The target is TsaE, a tRNA threonylcarbamoyladenosine biosynthesis protein from Rhodobacterales.

Target sequence: MANSRTVQFDSPEQTAIYAAKLANNLAAEDIILLNGNVGAGKSYFCRALIQSVLQFEEDIPSPTFTLVQQYDTEIGELWHADLYRLSDPSEVIELGLLDAIESATILIEWPDQITDFLPNSALNINISASGHETRVFHFSWTNKKWDEKLPGHE

Starting nanobody, numbered sequentially along the chain: QVQLVESGGGLVQAGGSLRLSCAASGFTVRDVRVRWYRQAPGKEREWVAAIGGGGGNAYYADSVKGRFTISRDNAKNTVYLQMNSLKPEDTAVYYCNVRRIGPDAAFNSYWGQGTQVTVSA

In silico complex, binder last:
Amino acid sequence: MANSRTVQFDSPEQTAIYAAKLANNLAAEDIILLNGNVGAGKSYFCRALIQSVLQFEEDIPSPTFTLVQQYDTEIGELWHADLYRLSDPSEVIELGLLDAIESATILIEWPDQITDFLPNSALNINISASGHETRVFHFSWTNKKWDEKLPGHE
Amino acid sequence: QVQLVESGGGLVQAGGSLRLSCAASGFTVRDVRVRWYRQAPGKEREWVAAIGGGGGNAYYADSVKGRFTISRDNAKNTVYLQMNSLKPEDTAVYYCNVRRIGPDAAFNSYWGQGTQVTVSA
Repeated sequence: MANSRTVQFDSPEQTAIYAAKLANNLAAEDIILLNGNVGAGKSYFCRALIQSVLQFEEDIPSPTFTLVQQYDTEIGELWHADLYRLSDPSEVIELGLLDAIESATILIEWPDQITDFLPNSALNINISASGHETRVFHFSWTNKKWDEKLPGHE
Repeated sequence: QVQLVESGGGLVQAGGSLRLSCAASGFTVRDVRVRWYRQAPGKEREWVAAIGGGGGNAYYADSVKGRFTISRDNAKNTVYLQMNSLKPEDTAVYYCNVRRIGPDAAFNSYWGQGTQVTVSA
């Protein structure tokens, strides 16, 4: 049975705080798929999440051209993918993204081209802007693990 | 203003135990990830342990796993590092750290002054 939750964040700070709370509950085999228009906040959410669990602060470059960036974090291995410029799914398959599922947490921006290759256990996030700094996050999932992993808004 | 104060360091023989405290003021530790680092003379700062906010998990560097335990007491607004089976290699100044998202939506790092731990052979 499908589940969903909608949360509104009225500032980038609220978004980053929620990202950090979610990161506390992530583990290997957790996949988060992020959708939304350009500028909606997908990359900001991913960077805040990653920065919240790094042992040492570092710049989090966009993986738009590299497709994938990998991090060793306090919660284990984490892969950040941005597939906006992807021309053929084989490119990310050859980089080992699907193999990494067993050992890593995976964040994927613009996942449409590879959705059919991903397990049904992924968390889906659709982000839309509702003003200059207000963002609406629509979470949806079918795997019951997300009932416990998604933090409360407050 | 955000402040972190470490205490509980001292001189201890190998095999002994110490409990470090990181007392926080200016914010509540309940929802904030808190970390311990250490730095021995002439060496780079080393990450030791972290505890996630909001009931999150605890994580440890391989060198301390099984010997050190990080914990939080929300009522005292304090984070602890219980250090057991101490080795001379654990000798260092120990620092606690938090990262807070500021008004500019960027992480700002806050450090305590540190507490010295010396483990004799």

Every structure here is a computer model, so each effect on binding is a prediction rather than a measurement.

Q: N57P replaces Asn57 in the binder's CDR2, which only grazes target Asn24. Is the variant predicted to be a stronger binder than the starting design, or a weaker one?

A: Neither; it is predicted to bind equivalently. Proline grazes target Asn24 just as lightly, suggesting that little depends on this side chain here. The starting sequence remains the working design.

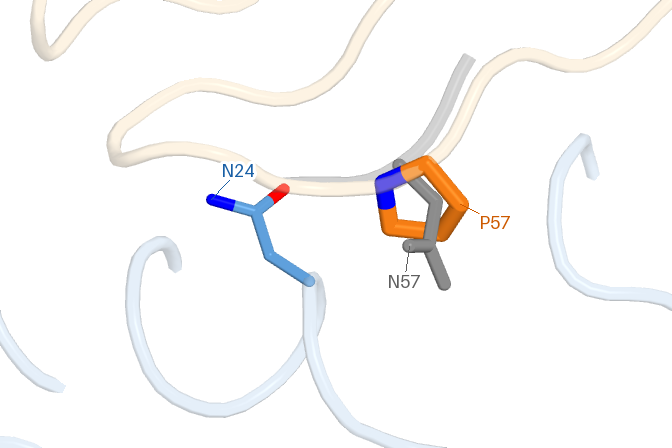
N57P beside target Asn24, with the old side chain gray, the new one orange and target residues blue. Each close-up shows one of several predicted models, with close polar atoms joined by dashes; the discussion ignores those that don't recur across predictions.

Q: The binder's Arg35, in CDR1, hydrogen-bonds to the backbone of target Ser52 and lies against target Glu74, forming a salt bridge. How does R35D rate as a change to binding?

A: Very harmful, by prediction, and it is not kept. The variant has no reliable modeled position on the target. Aspartate would put a negative charge near target Glu74 and cannot donate arginine's hydrogen bond, which probably explains the loss.

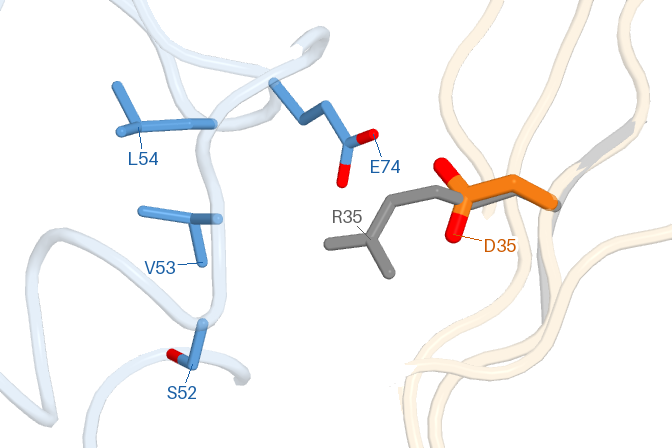
R35D laid onto the earlier design's pose, with target Ser52, Val53, Leu54 and Glu74.

Q: G52L adds a side chain at the binder's Gly52, a CDR2 residue in faint contact with target Asn24. Is that a gain or a loss for binding?

A: A large predicted loss, so glycine stays. Leucine does rest against target Asn24, but the binder's Gly53 loses its backbone hydrogen bond to that residue. Binder Ala50 also leaves target Glu74, and binder Ile101 leaves target Ile17. Leucine may be too bulky for the space.

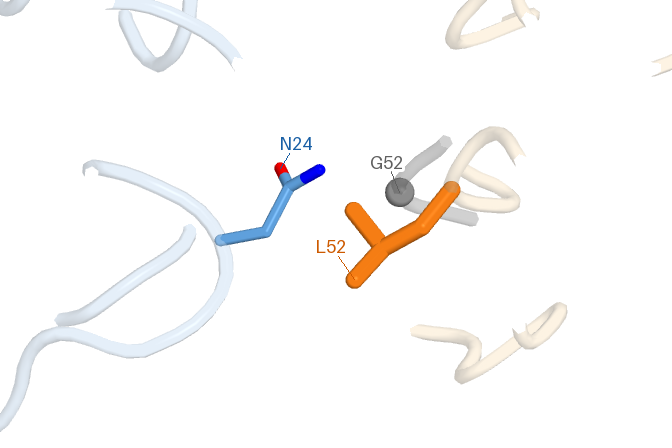
G52L beside target Asn24.

Q: G52N puts a polar side chain at the same glycine, on the fringe of target Asn24. Which is expected to bind more tightly, this variant or the working design?

A: The working design, by a wide predicted margin, and it stays. Asparagine meets target Asn24, but again the binder loses Gly53's hydrogen bond and Ala50's contact with target Glu74. Similar results from a greasy and a polar residue point to size as the problem.

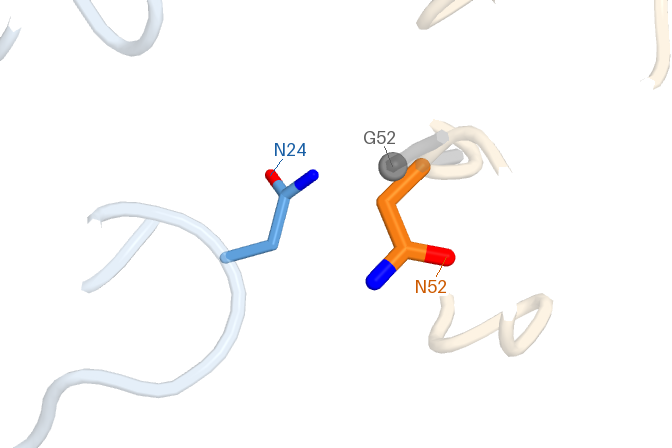
G52N beside target Asn24.

Q: Y59I, R99L and D104E come together. The binder's Tyr59, in CDR2, lies against target Glu74 and Ile75. In CDR3, its Arg99 hydrogen-bonds to the backbone of target Gln51, Leu54 and Gln55 and forms a salt bridge with target Glu57, while its Asp104 has no consistent contact. What is the impact on binding?

A: Strongly negative in the prediction, and none is kept. Binder Ile59 retains tyrosine's partners and Glu104 brushes target Tyr44, but Leu99 merely skims target Gln51. Binder Ser109 also loses its hydrogen bond to target Glu57, and Ala50 its contact with target Glu74. Losing arginine's polar network is the likeliest cause, though no change is isolated.

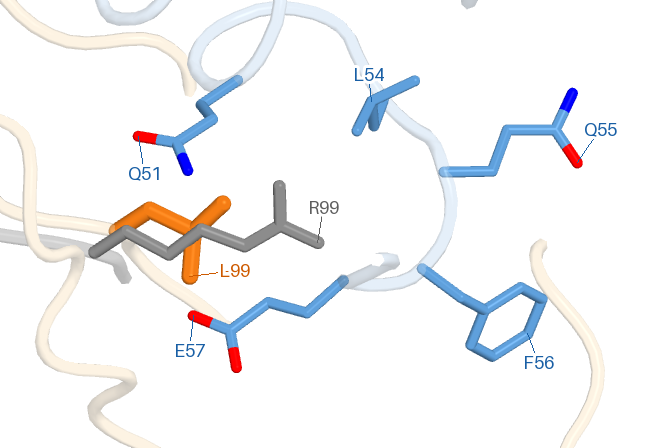
R99L with target Gln51, Leu54, Gln55, Phe56 and Glu57.

Q: G52A adds a methyl group to the binder's Gly52, which hardly reaches target Asn24. Would passing over it mean missing a better binder?

A: Yes; it is predicted to bind better and becomes the working design. Alanine nestles against target Asn24. Binder Gly53 loses its hydrogen bond here too, but binder Asn57 gains one to the backbone of target Asn24. A methyl group seems to fill a gap too small for leucine or asparagine.

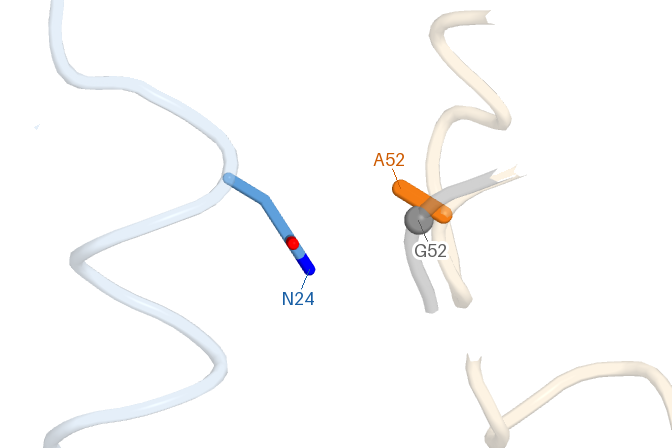
G52A beside target Asn24.

Q: R35N shortens the binder's Arg35, which bonds to the backbone of target Ser52 and pairs with target Glu74. Is the variant a stronger binder than the working design, or a weaker one?

A: Neither, by prediction, so arginine stays. The binder shifts, and its Asn35 touches and hydrogen-bonds to target Glu74. Binder Arg33 takes over the bond to target Ser52 and settles against target Val53 and Glu74. Binder Tyr37 and Trp47 lose contact with target Phe56, and Trp47 loses its hydrogen bond to target Glu74. These trades seem to cancel. Unlike aspartate, a neutral hydrogen-bond donor can apparently sit beside this acid.

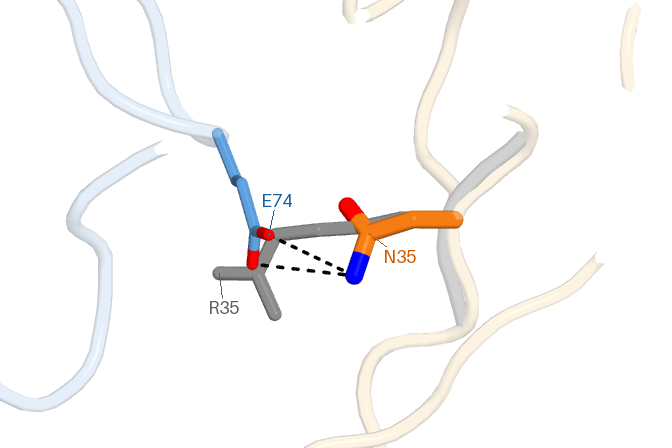
R35N near target Glu74, with the old binder laid onto the new pose.

Q: G55N changes the binder's Gly55, a CDR2 residue with no lasting target contact. I101V trims its Ile101, in CDR3, which rests on target Ala16, Ala48 and Ser52. How does the pair rate for binding?

A: Beneficial, according to the prediction, and both enter the working design. Binder Asn55 hydrogen-bonds to target Asn25 and the backbone of target Asn24, while Val101 sits against target Glu13 and Ala16. Binder Gly53 regains its bond to target Asn24 as binder Asn57 gives up its own. An amide suits this polar patch because it can both donate and accept hydrogen bonds, but either change could account for the gain.

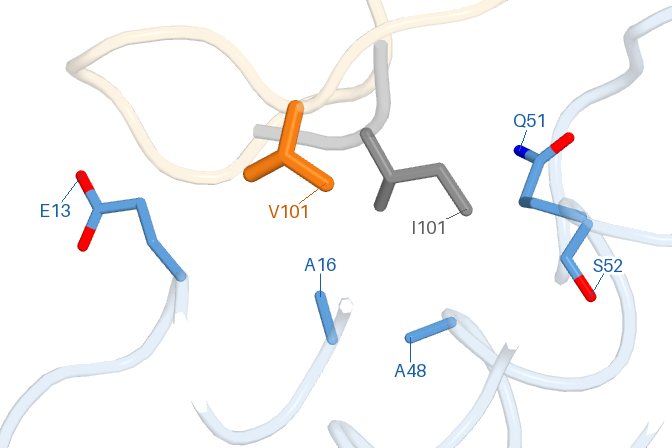
I101V with target Glu13, Ala16, Ala48, Gln51 and Ser52.

Q: A50H, N55L and A105M alter both CDR2 and CDR3. The binder's Ala50 grazes target Glu74, and its Asn55 bonds to target Asn24 and Asn25. Its Ala105 lies against target Pro12 and Tyr44, with a backbone hydrogen bond to the latter. Is this a gain or a loss?

A: A large predicted loss, and the set is discarded. No dependable bound arrangement emerges. Leucine cannot make asparagine's side-chain hydrogen bonds, and histidine and methionine may crowd sites that held alanine, but the causes cannot be separated.

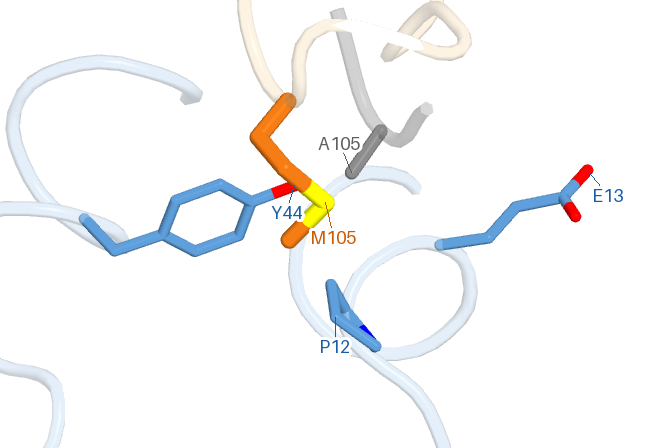
A105M with target Pro12, Glu13 and Tyr44.

Q: R35H replaces the binder's Arg35, partner to target Ser52 and Glu74. G53H replaces its Gly53, in CDR2, whose backbone bonds to target Asn24. Which is expected to bind more tightly, the variant or the working design?

A: The working design, by far in the prediction, so both changes are dropped. The variant's placement is too uncertain to give contacts. Since asparagine is tolerated at binder position 35, losing the positive charge is probably not the whole explanation. A ring may fit poorly at either site.

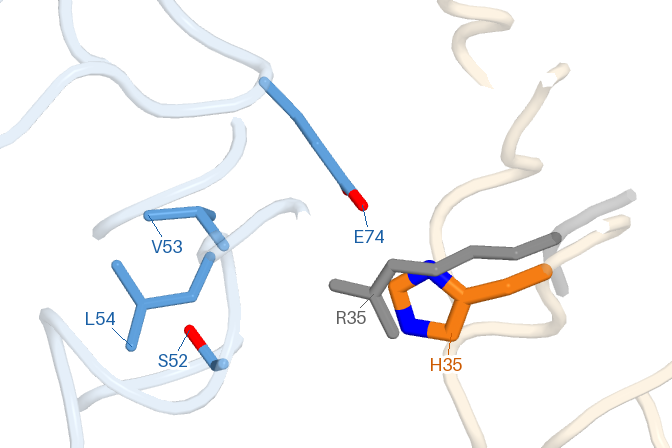
R35H with target Ser52, Val53, Leu54 and Glu74.

Q: N55H replaces the binder's Asn55, hydrogen-bonded to target Asn24 and Asn25. S109R lengthens its Ser109, in CDR3, which lightly touches target Glu57. How do they affect binding?

A: Negatively, in the prediction, and neither is kept. Binder Arg109 forms a salt bridge against target Glu57, but His55 only brushes target Asn25. Binder Val101 also leaves target Glu13, Phe107 leaves target Ala48, and Ala105 loses its backbone bond to target Tyr44. The new charge pair apparently cannot repay these losses.

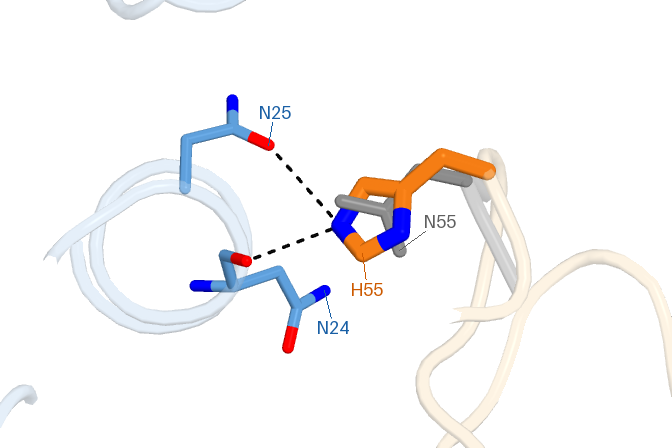
N55H with target Asn24 and Asn25.

Q: R100L, A105G and A106E all lie in CDR3. The binder's Arg100 and Ala106 have no regular target contact, while its Ala105 touches target Pro12 and Tyr44 and bonds to Tyr44 through its backbone. Would skipping this set mean missing a better binder?

A: Yes; predicted binding improves, and the working design takes all three. Binder Gly105 keeps the backbone bond but loses alanine's packing, and neither Leu100 nor Glu106 engages the target consistently. The contacts do not explain the gain. The loop may adopt its bound shape more easily, but no single change can be credited.

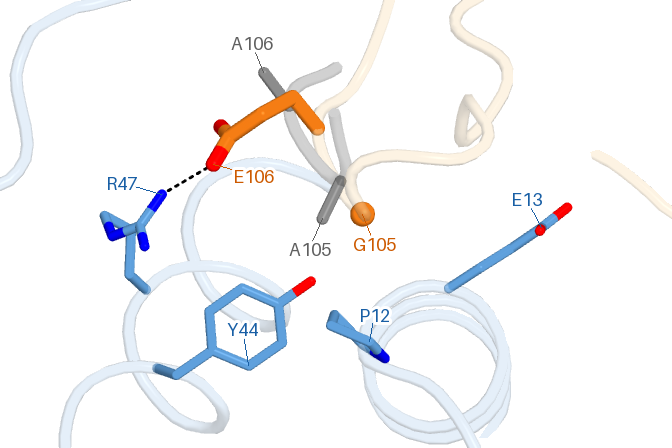
A105G and A106E with target Pro12, Glu13, Tyr44 and Arg47.

Q: Y59W, R99A and G105V are combined. The binder's Tyr59 rests on target Glu74 and Ile75, its Arg99 bonds to target Gln51, Leu54, Gln55 and Glu57, and its Gly105 bonds to target Tyr44. Is the variant stronger than the working design, or weaker?

A: Much weaker, by prediction, and it is set aside. Binder Trp59 keeps tyrosine's partners, but Ala99 loses arginine's whole network. Binder Val105 touches target Pro12 and Tyr44 without the backbone bond, and Val101 leaves target Ile17. Binder Asn57 replaces Asn55 in bonding to target Asn24, and binder Tyr37 gains packing against target Gln55. The hydrogen bonds lost from CDR3 are plausible causes, though the changes are not separated.

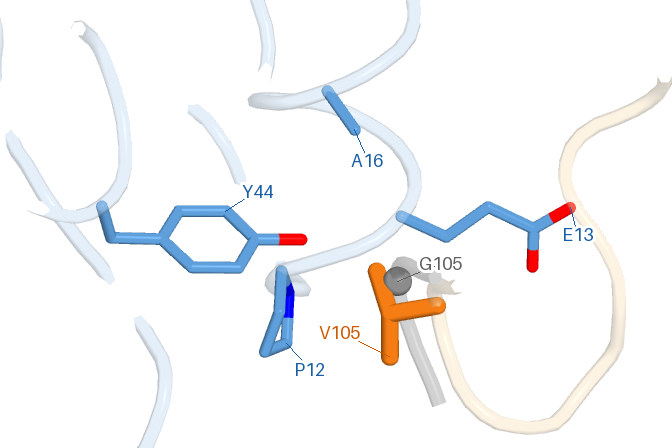
G105V with target Pro12, Glu13, Ala16 and Tyr44.

Q: G102L enlarges the binder's Gly102, a CDR3 residue that just skims target Glu13. How does it rate for binding?

A: Neutral, according to the prediction, so glycine stays. Leucine makes the same marginal contact, suggesting that its extra bulk lies outside the interface.

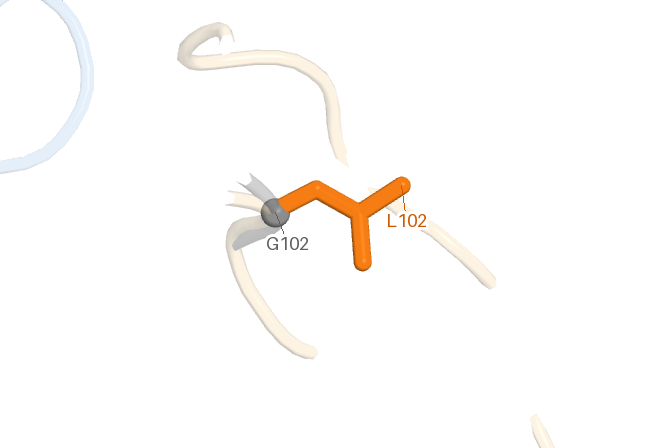
G102L, with no target residue close enough to be drawn.

Q: G105R puts a long, charged side chain on the binder's Gly105, whose backbone bonds to target Tyr44. Is that a gain or a loss for binding?

A: A large predicted loss, and it is not adopted. Arginine keeps the backbone bond, touches target Pro12 and forms a salt bridge with target Glu133, yet binder Val101 loses target Ile17. The new contacts alone would not suggest this result. A large residue here may unseat the surrounding loop.

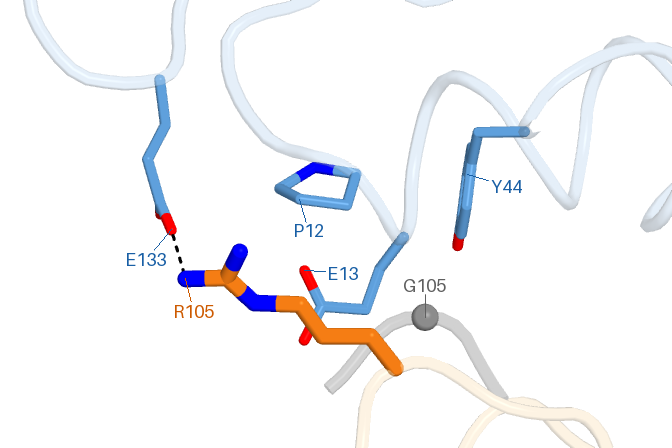
G105R with target Pro12, Glu13, Tyr44 and Glu133.

Q: R33F, R35G and R99V each replace a binder arginine. Arg33, in CDR1, hydrogen-bonds to target Asn24 and forms a salt bridge with target Glu74. Arg35 engages target Ser52 and Glu74, and Arg99 engages target Gln51, Leu54, Gln55 and Glu57. Which is expected to bind more tightly, the variant or the working design?

A: The working design, by a large predicted margin, and it stands. The variant cannot be placed on the target with any certainty. None of the new side chains offers charge or hydrogen bonds, which probably leaves the target's acids and backbone carbonyls without partners. Each change's share is unknown.

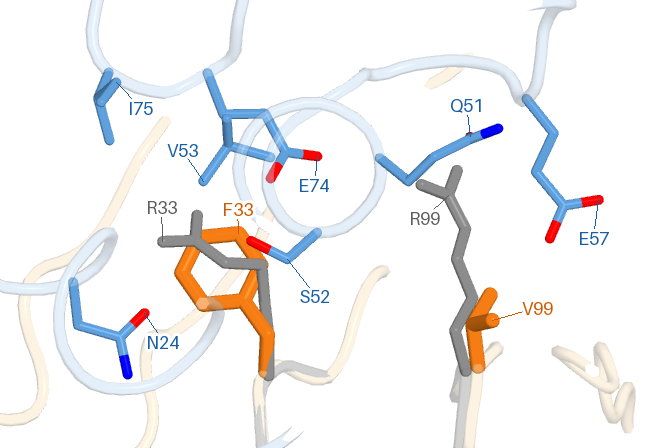
R99V and R33F laid onto the earlier design's pose, with target residues including Asn24, Gln51, Glu57 and Glu74.

Q: N57S shortens the binder's Asn57, which grazes target Asn24, and G105M enlarges its Gly105, bonded through the backbone to target Tyr44. What is the impact on binding?

A: Strongly negative in the prediction, so neither is kept. Binder Ser57 has no stable contact, and Met105 touches target Pro12 but loses the backbone bond. Binder Val101 leaves target Ile17, and Phe107 leaves target Ser52. Methionine is the likelier cause, since the variants with valine or arginine there also lose target Ile17.

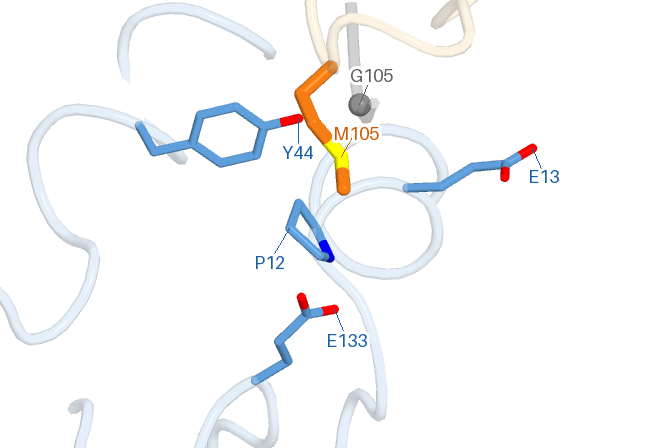
G105M with target Pro12, Glu13, Tyr44 and Glu133.

The best design overall carries G52A, G55N, R100L, I101V, A105G and A106E. It is predicted to bind far better than the start, and its interface is modeled with confidence.

Final sequence: QVQLVESGGGLVQAGGSLRLSCAASGFTVRDVRVRWYRQAPGKEREWVAAIAGGNGNAYYADSVKGRFTISRDNAKNTVYLQMNSLKPEDTAVYYCNVRLVGPDGEFNSYWGQGTQVTVSA

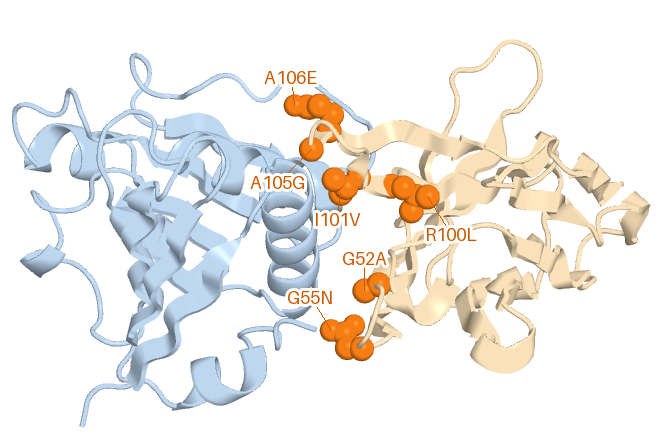
The final complex, with the target pale blue, the binder pale orange and side chains that differ from the start shown as orange spheres.

For this target, the predictions favor positively charged hydrogen-bond donors facing its acids and exposed backbone. The binder's Arg33 and Arg35 pair with target Glu74, and its Arg99 ties target Glu57 to the neighboring backbone. Asparagine is tolerated at binder position 35, whereas aspartate is not. Binder aromatics supply the surrounding packing: Tyr37 and Trp47 against target Phe56, Tyr59 against target Glu74 and Ile75, and Phe107 against target Ala48, Gln51 and Ser52.

Near target Asn24 and Asn25, the favored binder has alanine at 52, glycine at 53 and asparagine at 55. Its Val101 sits against target Glu13, Ala16 and Ile17, and its Gly105 bonds to target Tyr44. Binder positions 57 and 102 appear more forgiving. The predictions argue against side chains larger than alanine at binder positions 52 and 105, against replacing Arg99 with a nonpolar residue, and against adding a salt bridge at the expense of existing contacts.